# Exploring an antibody interface with a 2Fe-2S ferredoxin domain

The target is a 2Fe-2S ferredoxin-type domain-containing protein from Gammaproteobacteria.

Target sequence: MITLTFVQPDDSRREIQAPLGANLMEVAVANGVDGILADCGGNLVCGTCHVVVPEAFQALLPEQSEMERDMLECVPHPQPNTRLCCQITLQAAHDGLELRVPLAQR

Starting antibody Fv, numbered sequentially along each chain: VH: EVKLEESGGGLVQPGGSMKLSCAASGFDSSILYFDWVRQSPEKGLEWVAEIKSKSRNYAIHYAESVKGRFTVSRDDSKSSVYLQMNSLRAEDTGIYYCSGQVNAYWGQGTLVTVSA VL: QVVLTQSPGIMSASPGEKVTITCSASSSDIEIYWFQQKPGTSPKLWIYSTSNLVSGVPARFRGSGSGTSYSLTISRMEAEDAATYYCQQRGDSSVTFGGGTKLEIK

Backbone model:
């Protein structure tokens, strides 16, 4: 199990426990995290699961595909250090990961 | 950019004490684990101690070789990690690295020499 | 305590040659991390959670393994790959490094 924190735009925080190997989007949805919509279910045809990932964890994420980069440019308020949750498989190295939920997904 | 910088190393006699410091910058240090790792020609890389993140209640663990003699601590308000070393032995000689989050980040190290 | 045994201790490879460095563990069901270190520098995390390349690590590197047998493979040796490589296991309360493998260029 690892600990994740979702930080809402109002700075409220919610800690969630997740099993190793879990898909980050699925964890967020299963725990009812506000602002993670996952409209396409992780099929890289929407940006509704995007989050801001701290710089300290960026080296521990998979390389973005061209599709992921393109999708992230189309979100309502593009910003640096964003990733689609559906593209992240949780590992022990991610324990303590703090994920900022953007103001809008669509 | 994540940066770690160790300080406090030097020469010390066996049985002596020394405190190492690690200054972390460029991020909120409270979300990361920190480790102390030492390196010597005889033993290579050797993990010394960890202090876990705030979400893990700052849990602390030590290598058996230093347990009872070394104390790791952190002060997130100062973005700092510390290693208090007591009852030092010749075999504690080495370069001491401060390292963060599963050793993804490393400082440049500080040399500790324990010699009569 | 998990003991990690690396093999070989020292090896040489010509440019373009496939390189394999092994790490044997005294316990199964672990995750292996790999580090690269060049003389006069700090170690660098190279591979996390057995098979995940750290961002920026060349694609010619591969981590693999399961049970008690793990390896780091370079598909085609480059001069810049000459370094000492360490494997590591992280447990809940302890961390163990292998003895290292020095890889030299012929």
């Amino acid at each position: 199990m690892i600990t994740l924190t979702f930080v809402q735009p109002d700075d409220s925080r919610r800690e969630i426990q997740a099993p190793l190997g879990a898909n980050l989007m699925e964890v967020a949805v299963a725990n009812g995290v506000d602002g993670i919509l996952a409209d396409c279910g992780g099929n890289l045809v929407c940006g509704t699961c995007h989050v801001v990932v701290p710089e300290a964890f960026q080296a521990l994420l998979p390389e973005q595909s061209e599709m992921e980069r393109d999708m992230l440019e189309c979100v309502p308020h593009p910003q640096p250090n964003t990733r689609l949750c559906c593209q992240i498989t949780l590992q022990a190295a991610h324990d303590g990961l703090e994920l900022r939920v953007p103001l809008a997904q669509r | 950019e994540v940066k770690l910088e160790e300080s406090g190393g030097g020469l010390v006699q066996p049985g002596g004490s020394m405190k190492l410091s690690c200054a972390a910058s460029g991020f909120d240090s409270s979300i990361l684990y920190f480790d102390w790792v030492r390196q010597s020609p005889e033993k290579g890389l050797e993990w010394v101690a960890e202090i876990k993140s705030k979400s893990r209640n700052y849990a602390i663990h030590y290598a058996e070789s230093v347990k009872g003699r070394f104390t790791v601590s952190r002060d997130d308000s100062k973005s700092s990690v510390y290693l208090q070393m007591n009852s030092l032995r010749a075999e504690d000689t080495g370069i001491y690295y401060c390292s963060g989050q599963v050793n993804a980040y490393w400082g440049q190290g500080t040399l500790v020499t324990v010699s009569a | 305590q998990v003991v990690l045994t690396q093999s070989p201790g020292i090896m040489s490879a010509s440019p373009g040659e496939k390189v394999t460095i092994t790490c044997s563990a005294s316990s199964s069901d672990i995750e292996i991390y790999w580090f690269q270190q060049k003389p006069g520098t700090s170690p660098k995390l190279w591979i996390y959670s057995t098979s995940n390349l750290v961002s920026g690590v060349p694609a010619r590197f591969r981590g693999s393994g399961s049970g008690t047998s793990y390896s780091l493979t370079i598909s085609r040796m480059e001069a810049e790959d000459a370094a000492t490589y360490y494997c590591q296991q992280r447990g809940d309360s302890s961390v163990t490094f292998g003895g290292g493998t020095k890889l030299e260029i012929k």

Every structure and outcome here comes from computational prediction, with no binding measured.

## Mutant 1

We begin with heavy-chain Y33->R/S55->P/Q101->T. Y33 hydrogen-bonds to target D95, and S55 grazes target T3, E15 and G96. Q101 rests on target F57 and hydrogen-bonds to the backbone of A93 and D95.

The predicted loss is large, and the starting design remains the current lead. The antibody has no reliable placement, so losing the bonds around target D95 is only a possible cause.

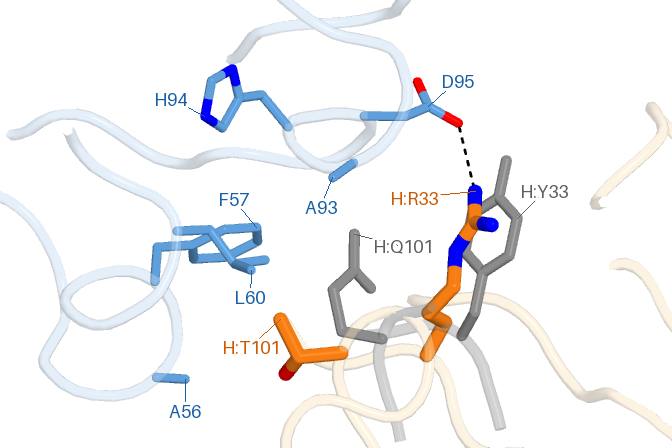
Heavy-chain Q101->T/Y33->R near target F57, A93 and D95, with old side chains gray, new ones orange and target residues blue. Dashes in these pictures mark polar contacts in a single prediction; only those that persist from model to model count as bonds in the text.

## Mutant 2

Next comes heavy-chain Y105->H with light-chain S55->R. Y105 lies against target A56 and hydrogen-bonds to its backbone. S55 pairs backbones with target A59 and hydrogen-bonds to E63.

A predicted gain makes this the current lead. H105 preserves the tyrosine's contacts. R55 keeps the backbone pairing, hydrogen-bonds to target Q58 and lies along Q58, A59 and E63, while light-chain V54 now meets target A59. Arginine's reach may help, though neither replacement is tested alone.

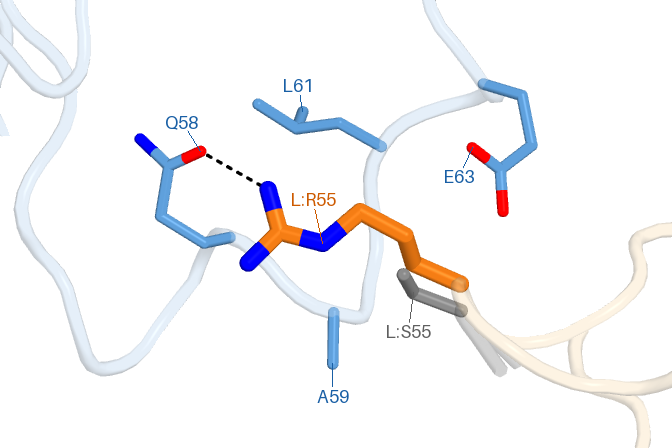
Light-chain S55->R beside target Q58, A59 and E63.

## Mutant 3

Heavy-chain A104->V enlarges a side chain that touches target L60.

The prediction is essentially unchanged, and the current lead stays. Valine touches the same leucine, so the extra bulk seems tolerated without adding much.

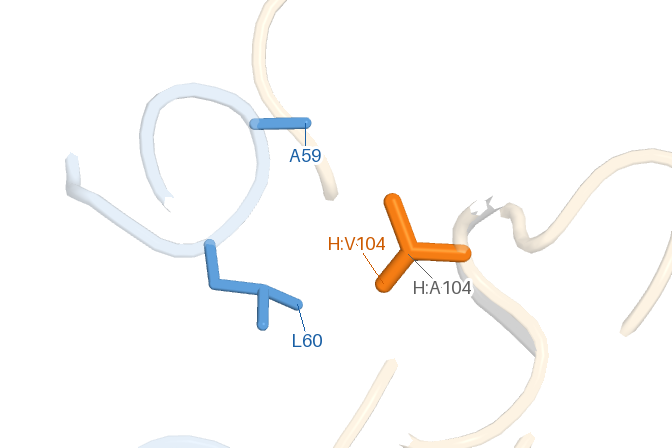
Heavy-chain A104->V next to target A59 and L60.

## Mutant 4

Heavy-chain S55->N/N103->S/A104->V repeats that valine with two companions. S55 skims target T3, E15 and G96, N103 has no lasting target contact, and A104 touches target L60.

This time there is a predicted gain, and all three enter the current lead. N55 also brushes target D95, S103 still makes no stable contact, and V104 stays on target L60. Heavy-chain V2 and F27 pick up target E55 and A56, respectively. Since valine alone was neutral, the benefit probably involves one or both companions.

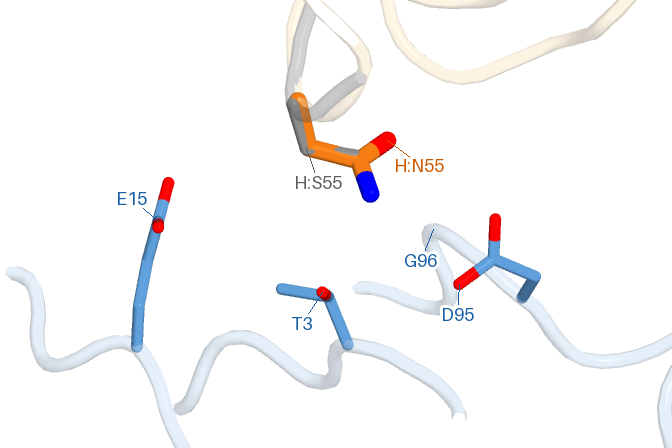
Heavy-chain S55->N near target T3, E15, D95 and G96.

## Mutant 5

Heavy-chain H105->I replaces the ring that sits against target A56 and hydrogen-bonds to its backbone.

The result is a large predicted loss, so histidine stays. Isoleucine still touches target A56, but its side chain cannot hydrogen-bond, a likely part of the cost. Heavy-chain F27 also loses target A56, and light-chain Y48 loses target A93.

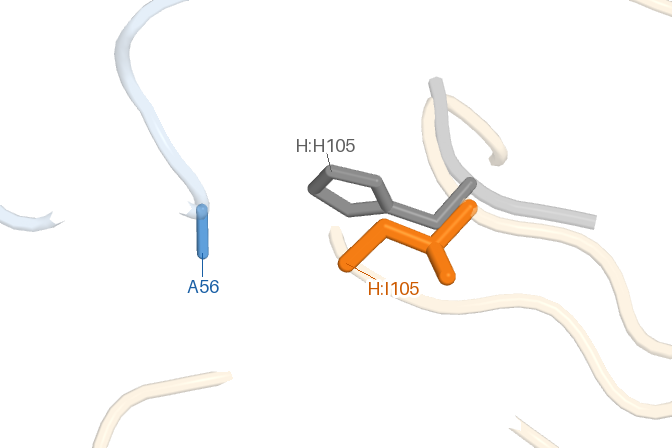
Heavy-chain H105->I at target A56.

## Mutant 6

Heavy-chain L32->I reshapes a hydrophobic side chain lying against target A56 and F57.

The model predicts a gain, and I32 joins the current lead. It keeps only target F57, and heavy-chain V2 also leaves target A56. These contacts do not explain the improvement, though branching nearer the backbone might suit the loop's shape.

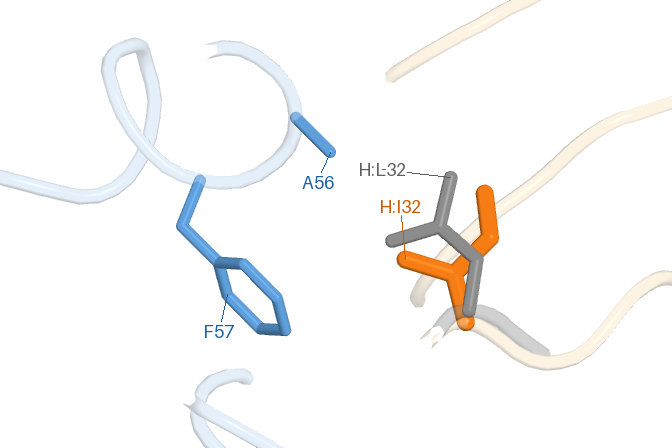
Heavy-chain L32->I beside target A56 and F57.

## Mutant 7

Here heavy-chain Q101->N accompanies light-chain Y33->F/R55->M. Q101 bonds to the target backbone at A93 and D95, Y33 grazes target A92 and A93, and R55 hydrogen-bonds to target Q58.

A large predicted loss leaves the current lead in place. The shorter N101 stays on target F57 but bonds to the A56 backbone instead. F33 has no stable contact, and M55 touches target A59, L61 and E63 without the Q58 bond. The lost polar contacts are plausible causes, but cannot be separated.

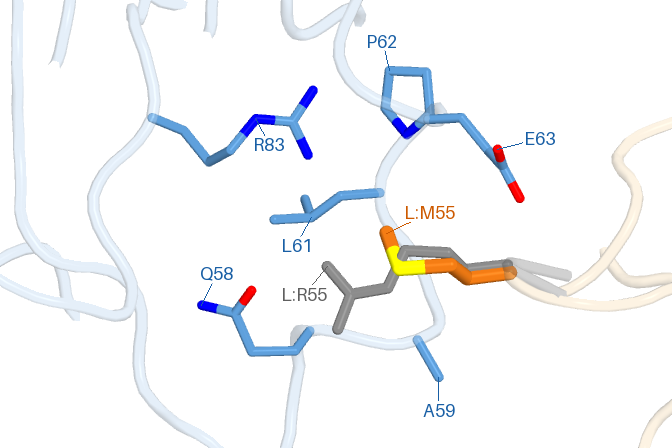
Light-chain R55->M among target Q58, A59, L61 and E63.

## Mutant 8

Heavy-chain N55->T is combined with light-chain S49->N/V54->F. In the current lead, N55 rests on target T3 and hydrogen-bonds to D95. S49 touches target Q91, and V54 touches target A59.

The combination brings a large predicted loss and is dropped. The model cannot settle on a complex, leaving no contacts to explain why.

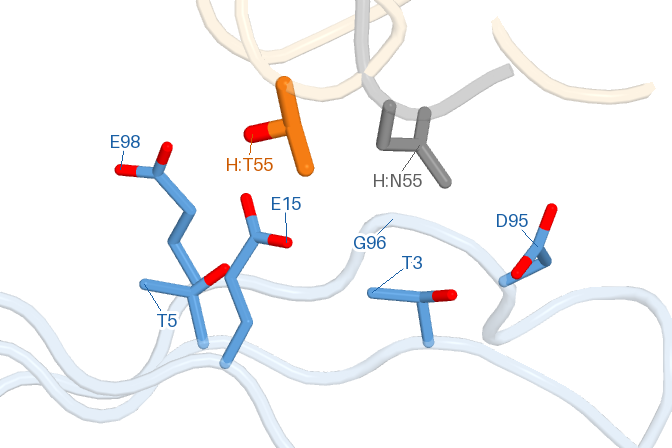
Heavy-chain N55->T near target T3, E15 and D95.

## Mutant 9

This mutant pairs heavy-chain V102->Y with light-chain R55->S. V102 nestles against target L60 and A93, while R55 engages target Q58 and A59.

It gives a predicted loss and is set aside. Y102 leaves target L60 for A92 and A93, bonding to the A92 backbone, and S55 keeps only target A59. New contacts elsewhere, including a hydrogen bond from heavy-chain Y33 to target D95, apparently fail to compensate.

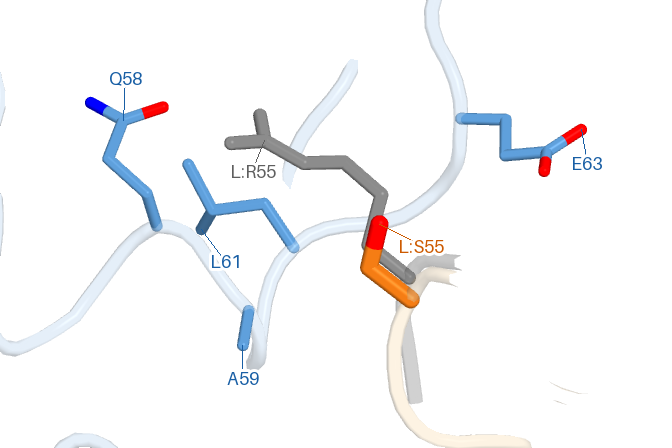
Light-chain R55->S beside target Q58 and A59.

## Mutant 10

Heavy-chain F27->W and light-chain Y48->W enlarge two aromatic residues. F27 touches target A56. Y48 lies against target L60 and A93 and hydrogen-bonds to the L60 backbone.

The predicted loss is large, and neither is kept. W27 only skims target E55. W48 spreads across target L60, L61, Q91, A93 and H94 but lacks the hydrogen bond, and light-chain V54 and R55 lose target A59. The bigger rings may push neighboring contacts out of position.

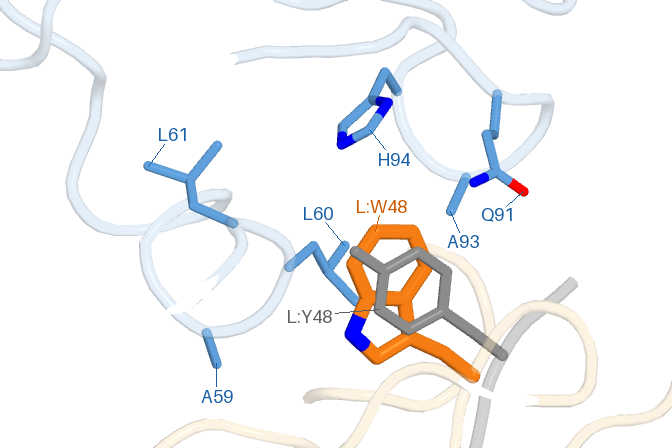
Light-chain Y48->W among target L60, L61, Q91, A93 and H94.

## Mutant 11

Heavy-chain H105->Y with light-chain R55->S restores two starting residues. H105 bonds to the target A56 backbone, and R55 to target Q58.

Reverting causes a large predicted loss, so the current lead holds. Y105 bonds to the backbone of target E55 as well as A56, while S55 gives up target Q58. This supports the pair from mutant 2, without showing which member matters more.

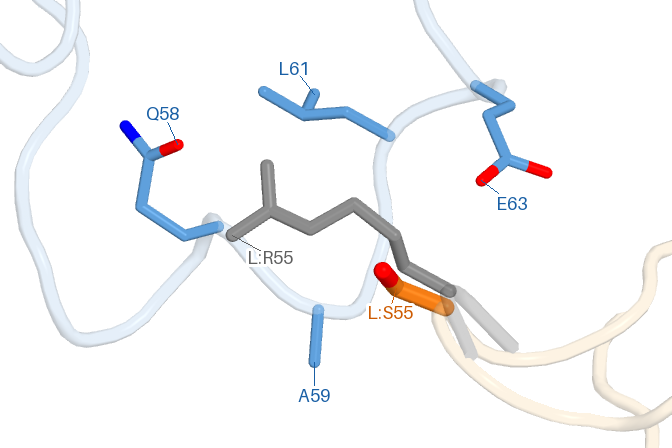
Light-chain R55->S near target Q58, A59 and E63.

## Mutant 12

In light-chain Y33->H/S49->W, the original tyrosine brushes target A92 and A93, and the serine touches target Q91.

The pair is discarded after a large predicted loss. H33 finds no lasting partner, and W49 sits on target A92. Light-chain N52 gains a bond to target Q91, but heavy-chain V102 loses target L60. Tryptophan's bulk may disturb the fit.

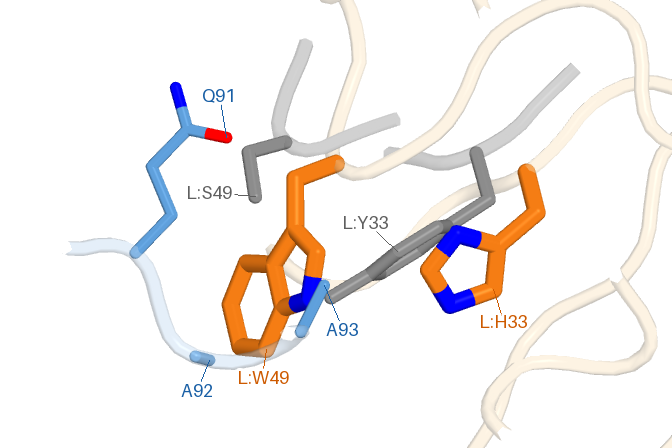
Light-chain S49->W/Y33->H facing target Q91, A92 and A93.

## Mutant 13

Heavy-chain I31->G/I32->M comes with light-chain Y48->F. I31 covers target P54, F57 and E98, I32 touches target F57, and Y48 bonds to the target L60 backbone.

The model predicts a large loss, and nothing carries forward. G31 merely grazes target G96 and M32 target A56, so both leave F57. F48 still touches target L60 and A93 but has no hydroxyl for the bond. Either the lost packing or the missing bond could be responsible, despite heavy-chain Y33 gaining target D95.

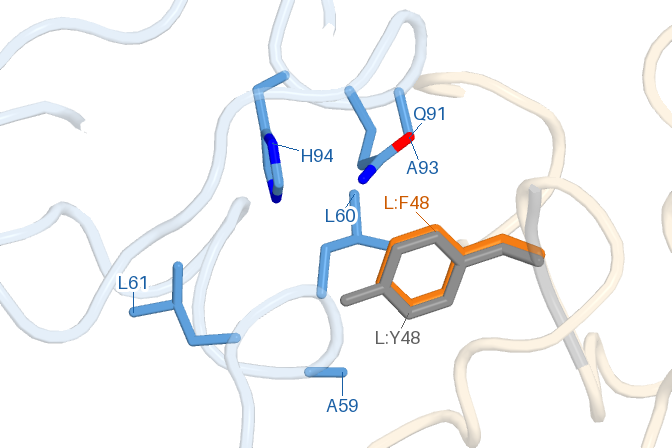
Light-chain Y48->F against target L60 and A93.

## Mutant 14

Heavy-chain N55->L/Q101->A/V104->N swaps polar and nonpolar character. N55 and Q101 both hydrogen-bond to target D95, and V104 touches target L60.

The current lead stays, as the predicted loss is large. No dependable binding arrangement emerges. Stripping polar groups from around target D95 while placing one beside L60 could mismatch both surfaces.

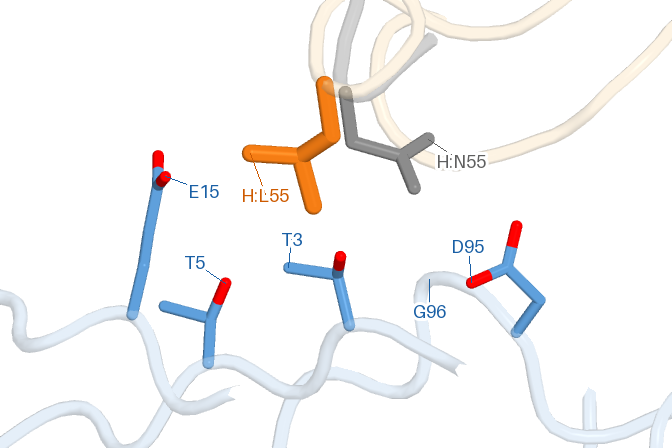
Heavy-chain N55->L near target T3 and D95.

## Mutant 15

Heavy-chain V102->M and light-chain V54->I lengthen two hydrophobic residues. V102 touches target L60 and A93, and V54 touches target A59.

A large predicted loss rules out the pair. I54 keeps target A59, but M102 holds only target A93. Tyrosine at this position also lost target L60, suggesting that compact valine fits better, though neither replacement is isolated.

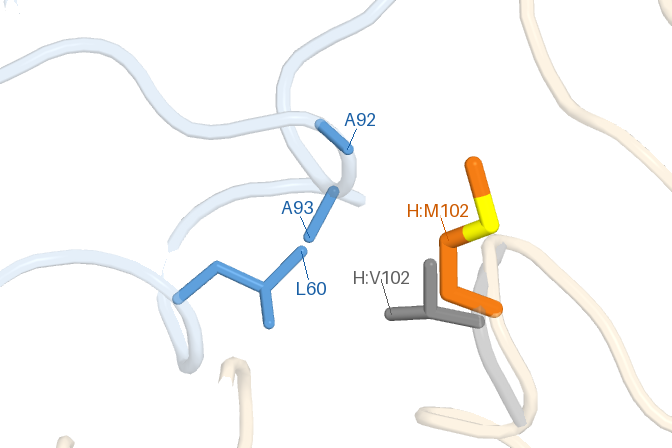
Heavy-chain V102->M near target L60, A92 and A93.

## Mutant 16

Heavy-chain F27->Y joins light-chain E31->D/Y48->R. F27 rests on target A56, E31 skims target L20, Q91 and A92, and Y48 holds target L60 and A93.

This brings a large predicted loss, leaving the current lead unchanged. The docking is too uncertain to show why, although a charge beside hydrophobic target L60 may be unfavorable.

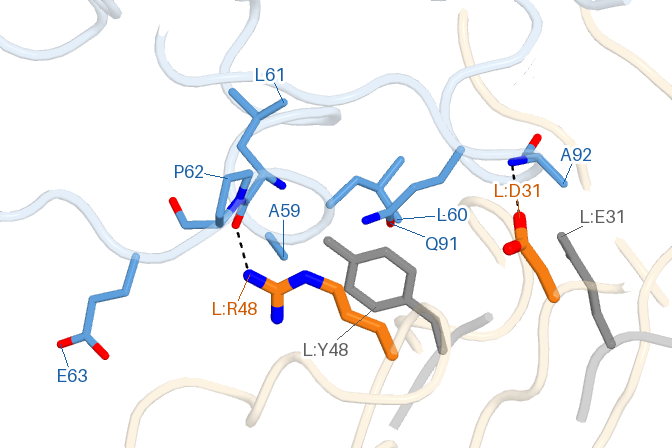
Light-chain Y48->R/E31->D near target L60, Q91 and A92.

## What this target wants

The best design is mutant 6, carrying heavy-chain L32->I/S55->N/N103->S/A104->V/Y105->H and light-chain S55->R. It shows a large predicted gain over the start, with a confidently modelled interface.

Final sequence: VH: EVKLEESGGGLVQPGGSMKLSCAASGFDSSIIYFDWVRQSPEKGLEWVAEIKSKNRNYAIHYAESVKGRFTVSRDDSKSSVYLQMNSLRAEDTGIYYCSGQVSVHWGQGTLVTVSA VL: QVVLTQSPGIMSASPGEKVTITCSASSSDIEIYWFQQKPGTSPKLWIYSTSNLVRGVPARFRGSGSGTSYSLTISRMEAEDAATYYCQQRGDSSVTFGGGTKLEIK

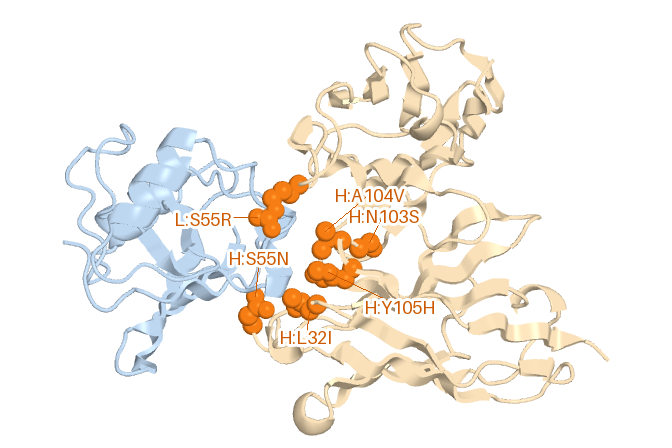
The final complex, with the target pale blue, the antibody pale orange and side chains that differ from the start as orange spheres.

The predictions favor compact hydrophobic side chains around target F57 and L60. Heavy-chain I31 and I32 cover the former, and heavy-chain V102 and V104 meet the latter, with alanine doing about as well at 104 in the single comparison.

Around these patches, they favor well-placed hydrogen bonds. Heavy-chain Q101 reaches the target backbone at A93 and D95, heavy-chain H105 reaches it at A56, and light-chain Y48 at L60. Target D95 also takes a hydrogen bond from heavy-chain N55 and a salt bridge from heavy-chain R56, which was never varied. Light-chain R55 supplies a long polar side chain for target Q58 and pairs backbones with A59.

The predictions argue against removing these polar groups, or adding bulk at heavy-chain 27 and 102 or light-chain 48 and 49. Most of that evidence comes from combined replacements. The clearest single-position lessons are on the heavy chain, where isoleucine is favored over leucine at 32, and histidine over isoleucine at 105.